Side-chain replacements in a minibinder directed at a Nudix hydrolase domain-containing protein

A tryptophan set in a loop was the most distinctive residue of the binding site on the target, a Nudix hydrolase domain-containing protein. The site also included acidic loop residues and strands bearing both polar and nonpolar side chains. The binder was an 88-residue helical minibinder. All structures and binding outcomes described here were computed, and none came from experiment.

Target sequence: MDLTFKVEQTCFNYRVGAICKHDNKILILQNEGEDYWYVPGGRVKMLENSEDALRRELAEELGVPIEVKRLIWSVESFFTLSERKFHEISFYYEVELHELPANGADHYILNEEGRTYMFKWVPVEELDAYNLQPAFIKEKVKDVSVHTEHIVLQK

Starting binder sequence: SKLPEINEGQFDELAEDFMAELRELVRANAPVETLIDLAQRFRNYVAERNPALEERMKETYREGRRIIIDVAARRQAEEAGEEEEEEG

Here is the predicted structure of the unmutated complex.
Amino acid sequence: MDLTFKVEQTCFNYRVGAICKHDNKILILQNEGEDYWYVPGGRVKMLENSEDALRRELAEELGVPIEVKRLIWSVESFFTLSERKFHEISFYYEVELHELPANGADHYILNEEGRTYMFKWVPVEELDAYNLQPAFIKEKVKDVSVHTEHIVLQK
Amino acid sequence: SKLPEINEGQFDELAEDFMAELRELVRANAPVETLIDLAQRFRNYVAERNPALEERMKETYREGRRIIIDVAARRQAEEAGEEEEEEG
């Protein structure tokens, strides 16, 4: 059971995300129904720690072994989407891939649970051309701190 | 706030031009990366100049992306088939 719940007009989410780096590129994806991009990851389940959630999600999305290096960002996000207010907690991990999805293709399609996703490797310096969410990732990924950063996003 | 830099009529022209260029690049067998870049430029151009047109832009973007996904999936399947023949 995903750690997501609604109270009146407010929704709580607990998510994880992966910064998968290879050759100064990061892996991002887009769902067929959206005009924004995001990093691999998903919702944390009840009684599941965030690193285990990340491993589970990435196994589904990437299909290759991963090495979770460390937690790099701990994020509190407050935003409104479709007239619903969100209170979101998310953890981002640096991830290393020793084996690349789709034999190292620069882009690939994944069909899962009736949805189609396009995955793409994007050079860090070209991320500004993409509507990557949350937007802080585009700047922070250029110079990741040696210490885990706590980030508060209020809109 | 400042007035939008494009109006609905200009948007209609931009959307038509985007879809026409996309289809032309597909017919010319352009790389999938080129198709993705075109779609991102269209999306960004509209969002930066008139955010009120976001929902209309998204409708056009989804249409373009379906074309891009279909092309990418078809080429992905063709490449996988070619690799299997070379190995067998």
């Amino acid at each position: 059971m995903d750690l997501t719940f609604k109270v009146e007009q407010t929704c709580f989410n607990y998510r994880v995300g992966a910064i998968c780096k290879h050759d100064n590129k990061i892996l991002i994806l887009q769902n067929e129904g959206e005009d924004y991009w995001y990093v691999p990851g998903g919702r944390v389940k009840m009684l599941e720690n965030s690193e285990d959630a990340l491993r589970r999600e990435l196994a589904e999305e990437l299909g290759v072994p991963i090495e979770v290096k460390r937690l790099i960002w701990s994020v509190e996000s407050f935003f409104t989407l479709s007239e619903r207010k969100f209170h979101e907690i998310s953890f981002y991990y640096e991830v290393e891939l020793h084996e690349l999805p789709a034999n190292g293709a620069d882009h690939y399609i994944l069909n899962e649970e009736g949805r189609t996703y396009m995955f793409k490797w994007v050079p860090v310096e070209e991320l500004d051309a993409y509507n990557l969410q949350p937007a802080f990732i585009k700047e922070k990924v250029k110079d990741v701190s040696v210490h885990t950063e706590h980030i508060v996003l209020q809109k | 706030s400042k007035l939008p830099e494009i109006n609905e009529g200009q948007f209609d022209e931009l959307a038509e031009d985007f879809m026409a260029e996309l289809r032309e690049l597909v017919r010319a067998n352009a790389p999938v990366e080129t198709l993705i870049d075109l779609a991102q430029r269209f999306r960004n151009y509209v969002a930066e100049r008139n955010p009120a047109l976001e929902e209309r832009m998204k409708e056009t973007y989804r249409e373009g992306r379906r074309i891009i996904i279909d092309v990418a999936a078809r080429r992905q399947a063709e490449e996988a088939g070619e690799e299997e023949e070379e190995e067998g």

Each mutant carried one replacement in the binder and was compared with the running best, initially the starting design.

(1) Glu33Ala, in helix 2, removed a carboxylate that formed a salt bridge with target Lys120. The replacement was predicted to worsen binding greatly and was discarded. Alanine only grazed Lys120, which suggested that the lost charge pair had been important.

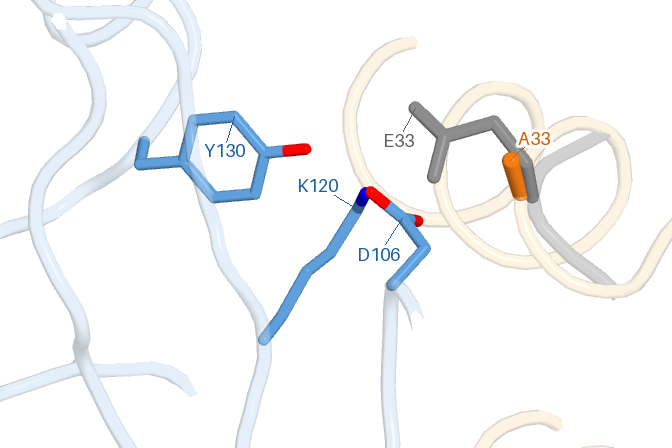
Glu33Ala is shown with the old side chain in gray, the new one in orange, and target Asp106, Lys120 and Tyr130 in blue. These views use one predicted model apiece and draw its polar contacts as dashes; some don't hold up in repeat predictions, and the text doesn't count them.

(2) Gln76Asn shortened a helix 3 residue that lay against target Tyr108 and hydrogen-bonded to the backbone of target Ile109. After this replacement, the binder was expected to hold the target far more loosely than the running best, which was retained. The mutant could not be placed reliably on the target. One possibility was that the amide, on a side chain one methylene shorter, no longer reached the strand backbone.

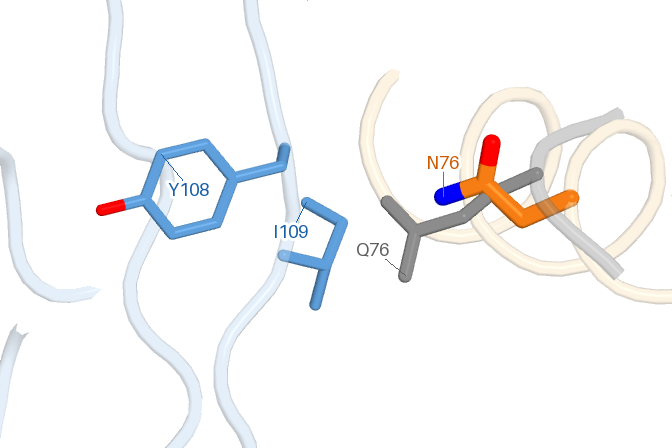
Gln76Asn is shown with target Tyr108 and Ile109.

(3) Glu33Ile put a branched hydrocarbon in place of the partner of target Lys120. In the prediction it seemed to hurt binding severely, and it was dropped. No dependable model of the complex emerged, but more nonpolar bulk than alanine offered was apparently no substitute for the charge.

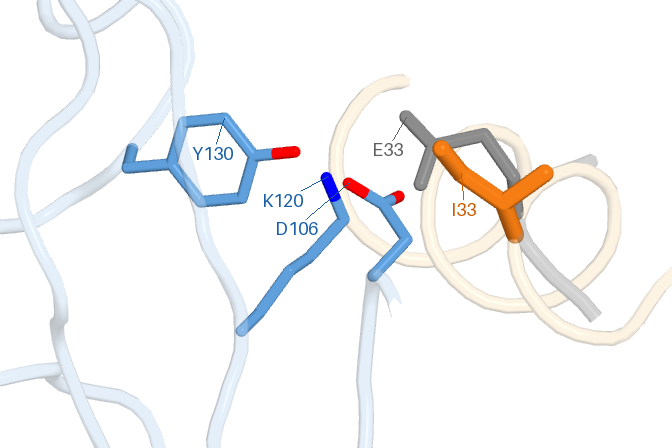
Glu33Ile is shown with target Asp106, Lys120 and Tyr130.

(4) Asn44His, in helix 2, replaced an amide that hydrogen-bonded to the backbone of target Ala129. The mutant was predicted to bind less readily and was not kept. Histidine merely brushed target Asp128 and Ala129, probably because the ring could not reproduce the amide's bonding geometry. Elsewhere, binder Arg62 traded a backbone hydrogen bond to target Gly33 for a salt bridge with target Asp35, and binder Ile69 lost contact with target Ile109.

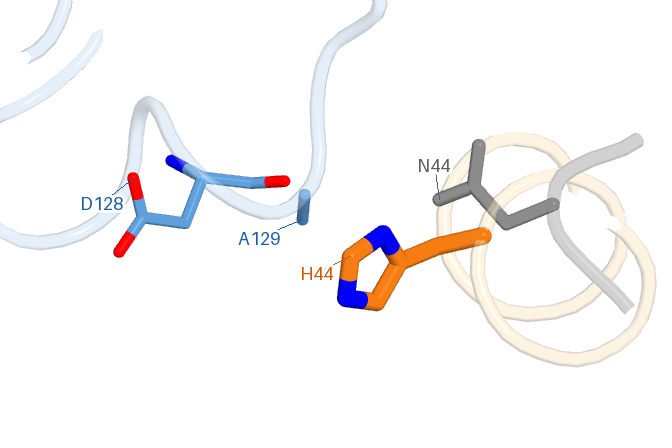
Asn44His is shown with target Asp128 and Ala129.

(5) Glu83Lys reversed a charge late in helix 3, where the glutamate scarcely reached target Asn103. The computed outcome for binding was essentially no change, and glutamate stayed. Lysine made the same marginal contact, consistent with a peripheral position where charge mattered little.

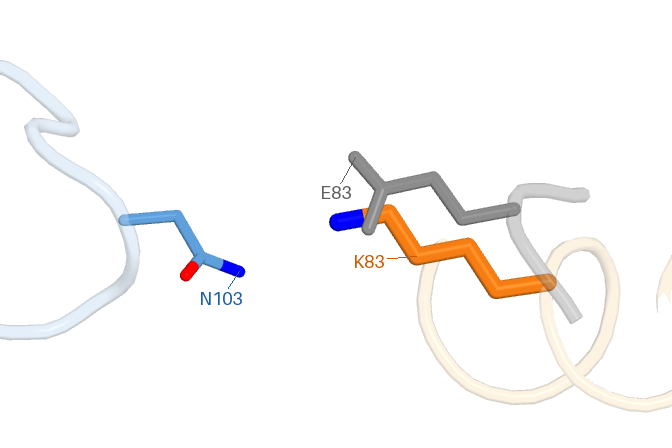
Glu83Lys is shown with target Asn103.

(6) Tyr61Val, in helix 3, removed a phenol that hydrogen-bonded to target Gln30 and rested against both that residue and target Asp35. The predicted change in binding was a large decrease, so tyrosine was retained. Valine kept only a faint contact with Asp35, and binder Ile69 parted from target Ile109. The ring and its hydroxyl may both have contributed, since this mutant removed them together.

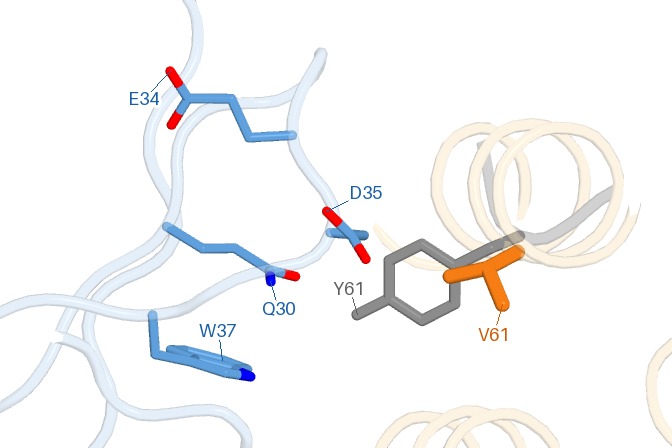
Tyr61Val is shown with target Gln30, Glu34, Asp35 and Trp37.

(7) Glu33Leu exchanged the glutamate paired with target Lys120 for a nonpolar residue of similar size. It was computed to worsen binding greatly and was rejected. The bound arrangement was too uncertain to interpret. With alanine, isoleucine and leucine all faring poorly, loss of the carboxylate was the simplest shared explanation.

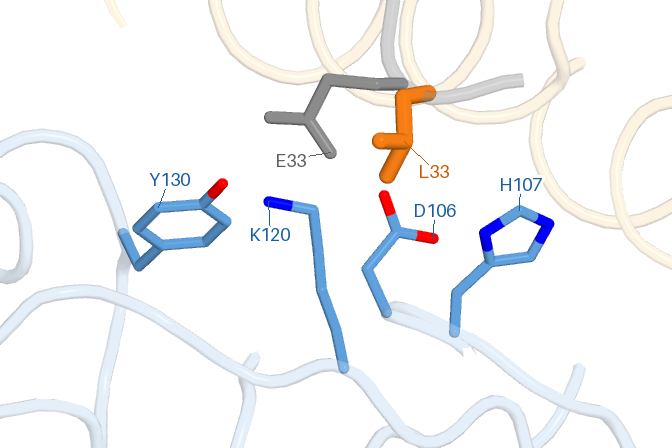
Glu33Leu is shown with target Asp106, His107, Lys120 and Tyr130.

(8) Ile69Phe enlarged a helix 3 residue that sat against target Glu32, Ile109 and Thr116. Afterwards the binder was predicted to hold the target more tightly, and this mutant became the running best. The ring kept those neighbours and also reached target Gln30, Tyr117 and Met118, probably covering the strand surface more completely. Binder Arg65 gained contact with target Glu34, while binder Arg62 lost its hydrogen bond to target Gly33.

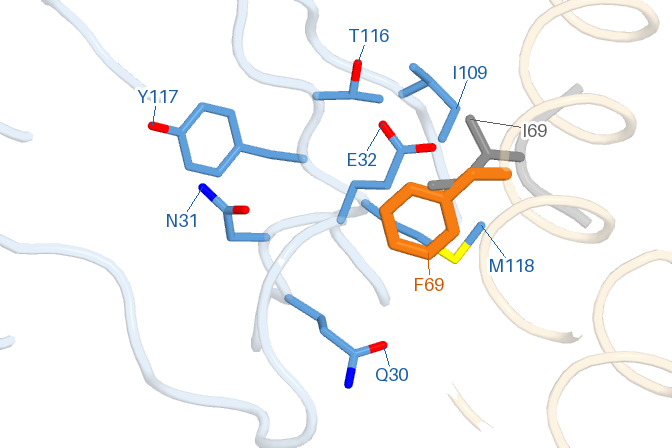
Ile69Phe is shown with target Gln30, Asn31, Glu32, Ile109, Thr116, Tyr117 and Met118.

(9) Gln76Leu replaced a glutamine that now lay against target Tyr108 and Ile109 and still bonded to the Ile109 backbone. In the model it seemed to hurt binding badly, and it was discarded. Leucine stayed against Tyr108 but lost Ile109. Its side chain could form no hydrogen bond, and nonpolar contact alone appeared insufficient here.

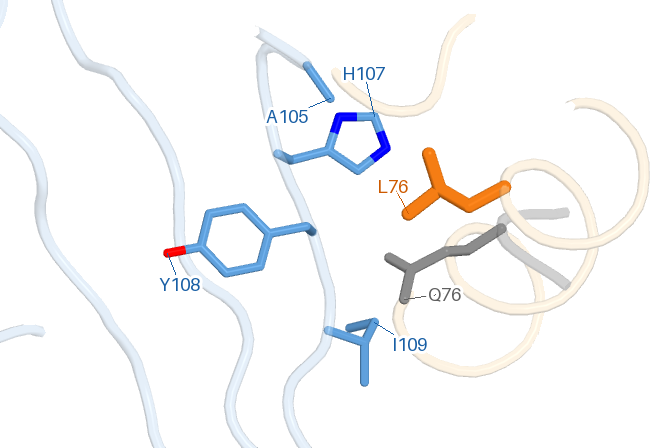
Gln76Leu is shown with target Ala105, His107, Tyr108 and Ile109.

(10) Gln40Asn shortened a helix 2 residue that hydrogen-bonded to target Trp37 and the target Ala129 backbone while leaning on target Tyr130. The mutant was predicted to bind more readily and became the running best. Asparagine only skimmed these residues, and binder Ile36 gained contact with Tyr130. The shorter side chain may have let the helix settle differently, but the contacts did not readily explain a gain that came with lost hydrogen bonds.

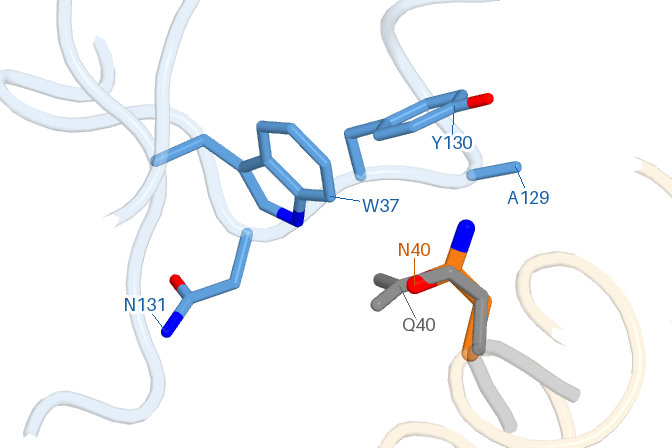
Gln40Asn is shown with target Trp37, Ala129, Tyr130 and Asn131.

(11) Gln76Arg introduced a longer, positive side chain where glutamine engaged target Tyr108 and Ile109. The computed outcome for binding was a decline, and glutamine remained. Arginine gave up those contacts and hydrogen-bonded to the backbone of target Ala102 instead. Taken with the asparagine and leucine mutants, this suggested that the position needed both the length and the amide of glutamine.

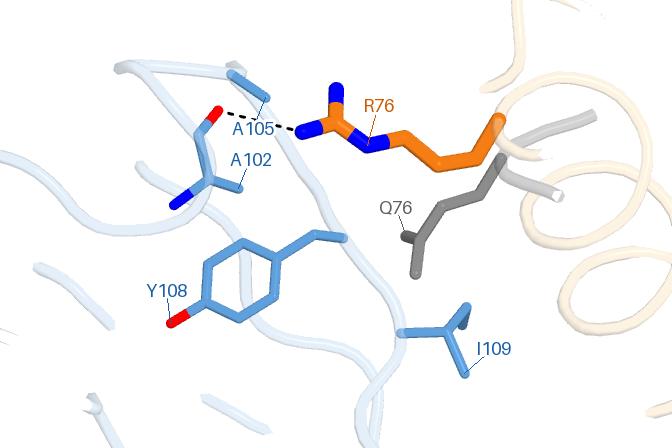
Gln76Arg is shown with target Ala102, Ala105, Tyr108 and Ile109.

(12) Asn40Leu placed a hydrocarbon where asparagine lightly touched target Trp37, Ala129 and Tyr130. The predicted change in binding was negligible, and asparagine was kept. Leucine settled against Tyr130, but binder Ile36 lost that contact, binder Tyr61 lost its hydrogen bond to target Gln30, and binder Arg65 lost its packing with target Glu34. The gain and losses may have cancelled.

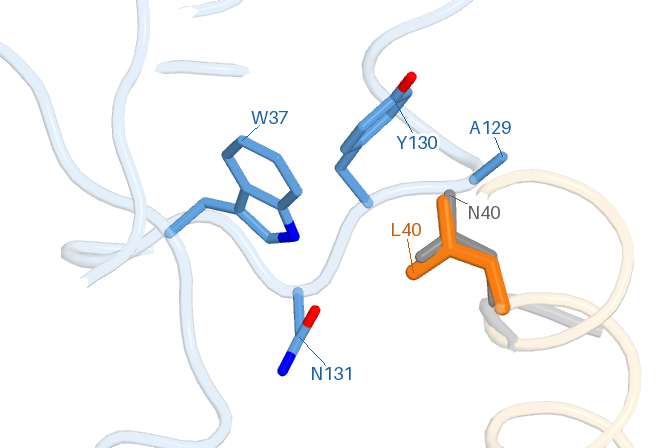
Asn40Leu is shown with target Trp37, Ala129, Tyr130 and Asn131.

(13) Ile36Phe enlarged a helix 2 residue nestled against target Met118, Lys120 and Tyr130. This replacement was predicted to worsen binding greatly and was dropped. The ring met target Trp37 and kept Met118 but lost Lys120 and Tyr130. Binder Arg65 also packed less extensively, although binder Arg62 gained a salt bridge with target Asp35. The ring was probably too bulky for the space that isoleucine occupied.

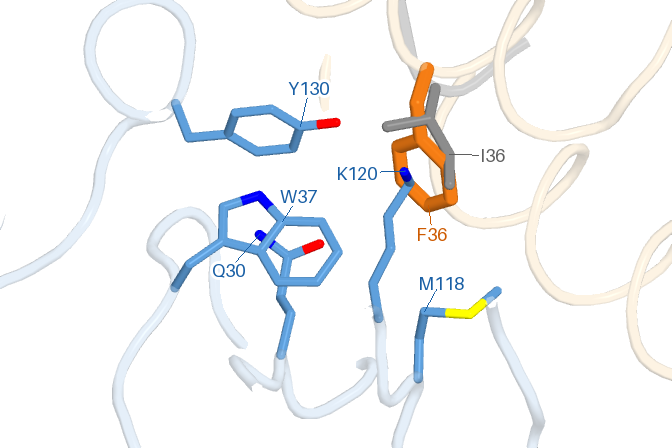
Ile36Phe is shown with target Gln30, Trp37, Met118, Lys120 and Tyr130.

(14) Arg65Met, in helix 3, replaced an arginine that lay along target Gln30, Glu32 and Glu34 and hydrogen-bonded to the backbones of those glutamates. After this replacement, the binder was expected to hold the target more tightly, and the mutant became the running best. Methionine made only glancing contact with target Gln30 and Trp37. Binder Ile36 shifted from target Met118 to Trp37, binder Arg43 gained a hydrogen bond to target Asn131, and binder Arg62 came against target Gly33. The benefit may have arisen from these wider adjustments, or from no longer having to shield a charged group from water.

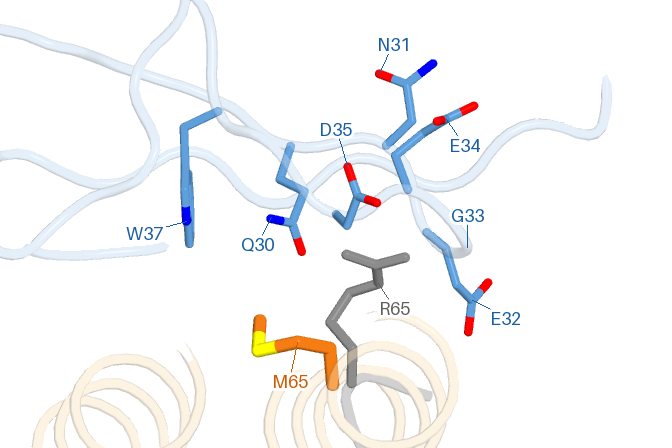
Arg65Met is shown with target Gln30 through Asp35 and Trp37.

(15) Ile36Val trimmed one carbon from a residue now in contact with target Trp37, Lys120 and Tyr130. It seemed not to matter for predicted binding, and isoleucine stayed. Valine kept Lys120 and Tyr130 but lost Trp37, and binder Arg43 lost its hydrogen bond to target Asn131. Unlike phenylalanine, a compact branched residue apparently preserved the more useful contacts.

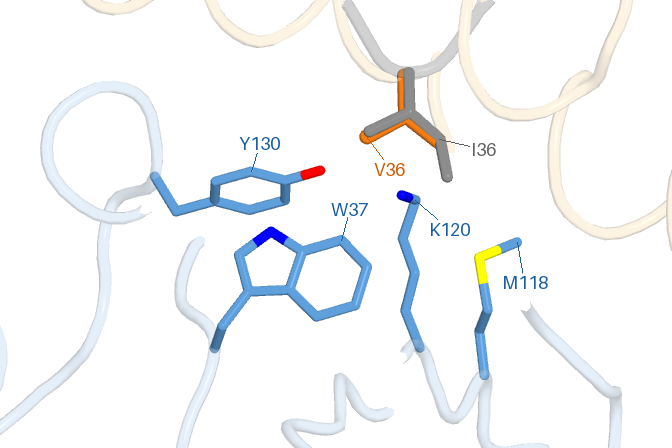
Ile36Val is shown with target Trp37, Met118, Lys120 and Tyr130.

(16) Asn40Val put a β-branched residue where asparagine sat loosely beside target Trp37, Ala129 and Tyr130. The mutant was computed to bind less readily and was discarded. Valine pressed against Ala129 and Tyr130, while binder Ile36 moved from Tyr130 to target Met118. Among other shifts, binder Arg43 exchanged its hydrogen bond to target Asn131 for a salt bridge with target Asp35. Valine may have disturbed its neighbours, but leucine had also displaced Ile36 without penalty, so the contacts gave no complete explanation.

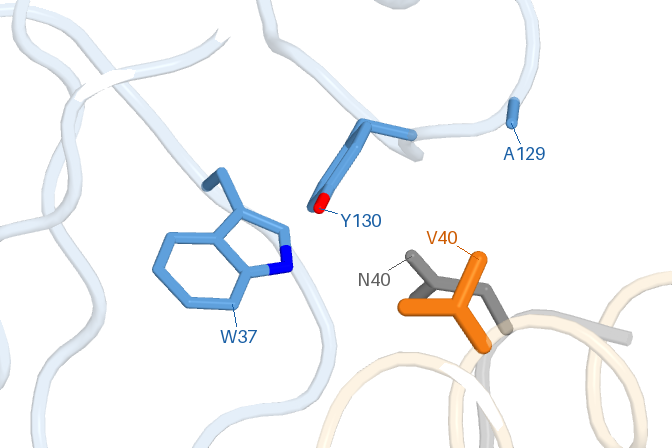
Asn40Val is shown with target Trp37, Ala129 and Tyr130.

(17) Phe69Met substituted a flexible thioether for the ring that covered target Gln30 through Glu32, Ile109, and Thr116 through Met118. The predicted outcome for binding was no appreciable change, and phenylalanine was retained. Methionine touched a smaller patch, comprising target Gln30, Glu32, Ile109 and Met118. Both residues reached Gln30 and Met118, as the original isoleucine had not, so reach may have mattered more than aromatic character.

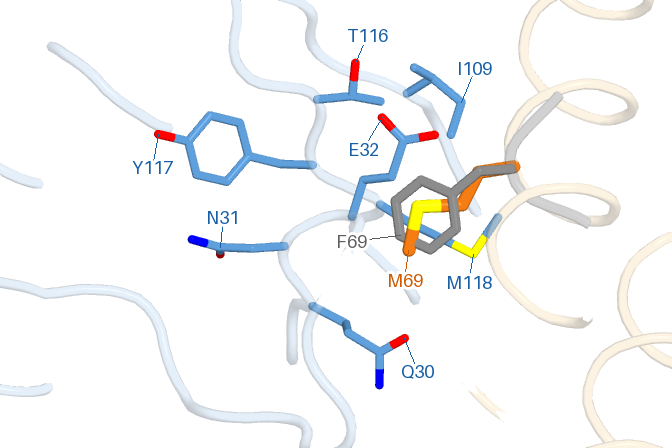
Phe69Met is shown with target Gln30, Asn31, Glu32, Ile109, Thr116, Tyr117 and Met118.

The best design overall carried Gln40Asn, Arg65Met and Ile69Phe. It was predicted to bind far better than the starting design, and its interface was modelled with confidence.

Final binder sequence: SKLPEINEGQFDELAEDFMAELRELVRANAPVETLIDLANRFRNYVAERNPALEERMKETYREGMRIIFDVAARRQAEEAGEEEEEEG

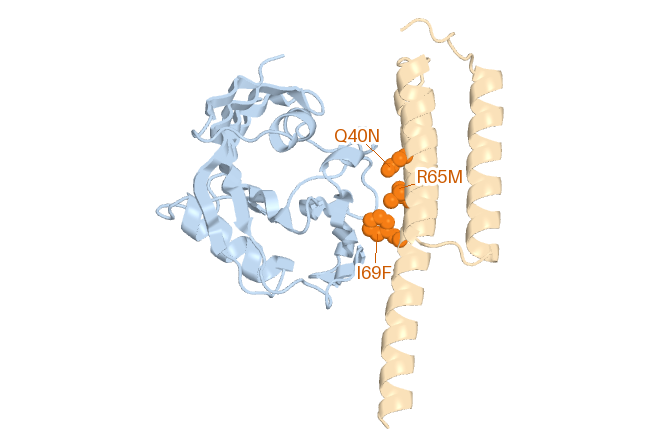
The final complex is shown with the target in pale blue, the binder in pale orange, and the side chains that differ from the start as orange spheres.

On binder helix 3, the predictions favored a far-reaching nonpolar residue, phenylalanine or methionine, at position 69 to cover the target strands around Ile109 and Met118. They favored glutamine at 76 for its bond to the target Ile109 backbone, tyrosine at 61 against target Gln30 and Asp35, and methionine over arginine at 65. Binder Lys58 and Arg62 formed salt bridges with target Asp35 in the final model but were never varied, and position 83 accepted either charge.

On binder helix 2, the predictions favored isoleucine or valine at 36 against target Lys120 and Tyr130, asparagine at 44 for the target Ala129 backbone, and asparagine or leucine at 40. Glutamate was preferred at 33, although it was tested only in the starting design; in the final model it lacked its salt bridge and lay near the like charges of target Asp106 and Glu126. The choices predicted to weaken binding, and so best avoided, were nonpolar residues at 33, phenylalanine at 36, valine at 40 or 61, histidine at 44, and a shorter, nonpolar or positive residue at 76.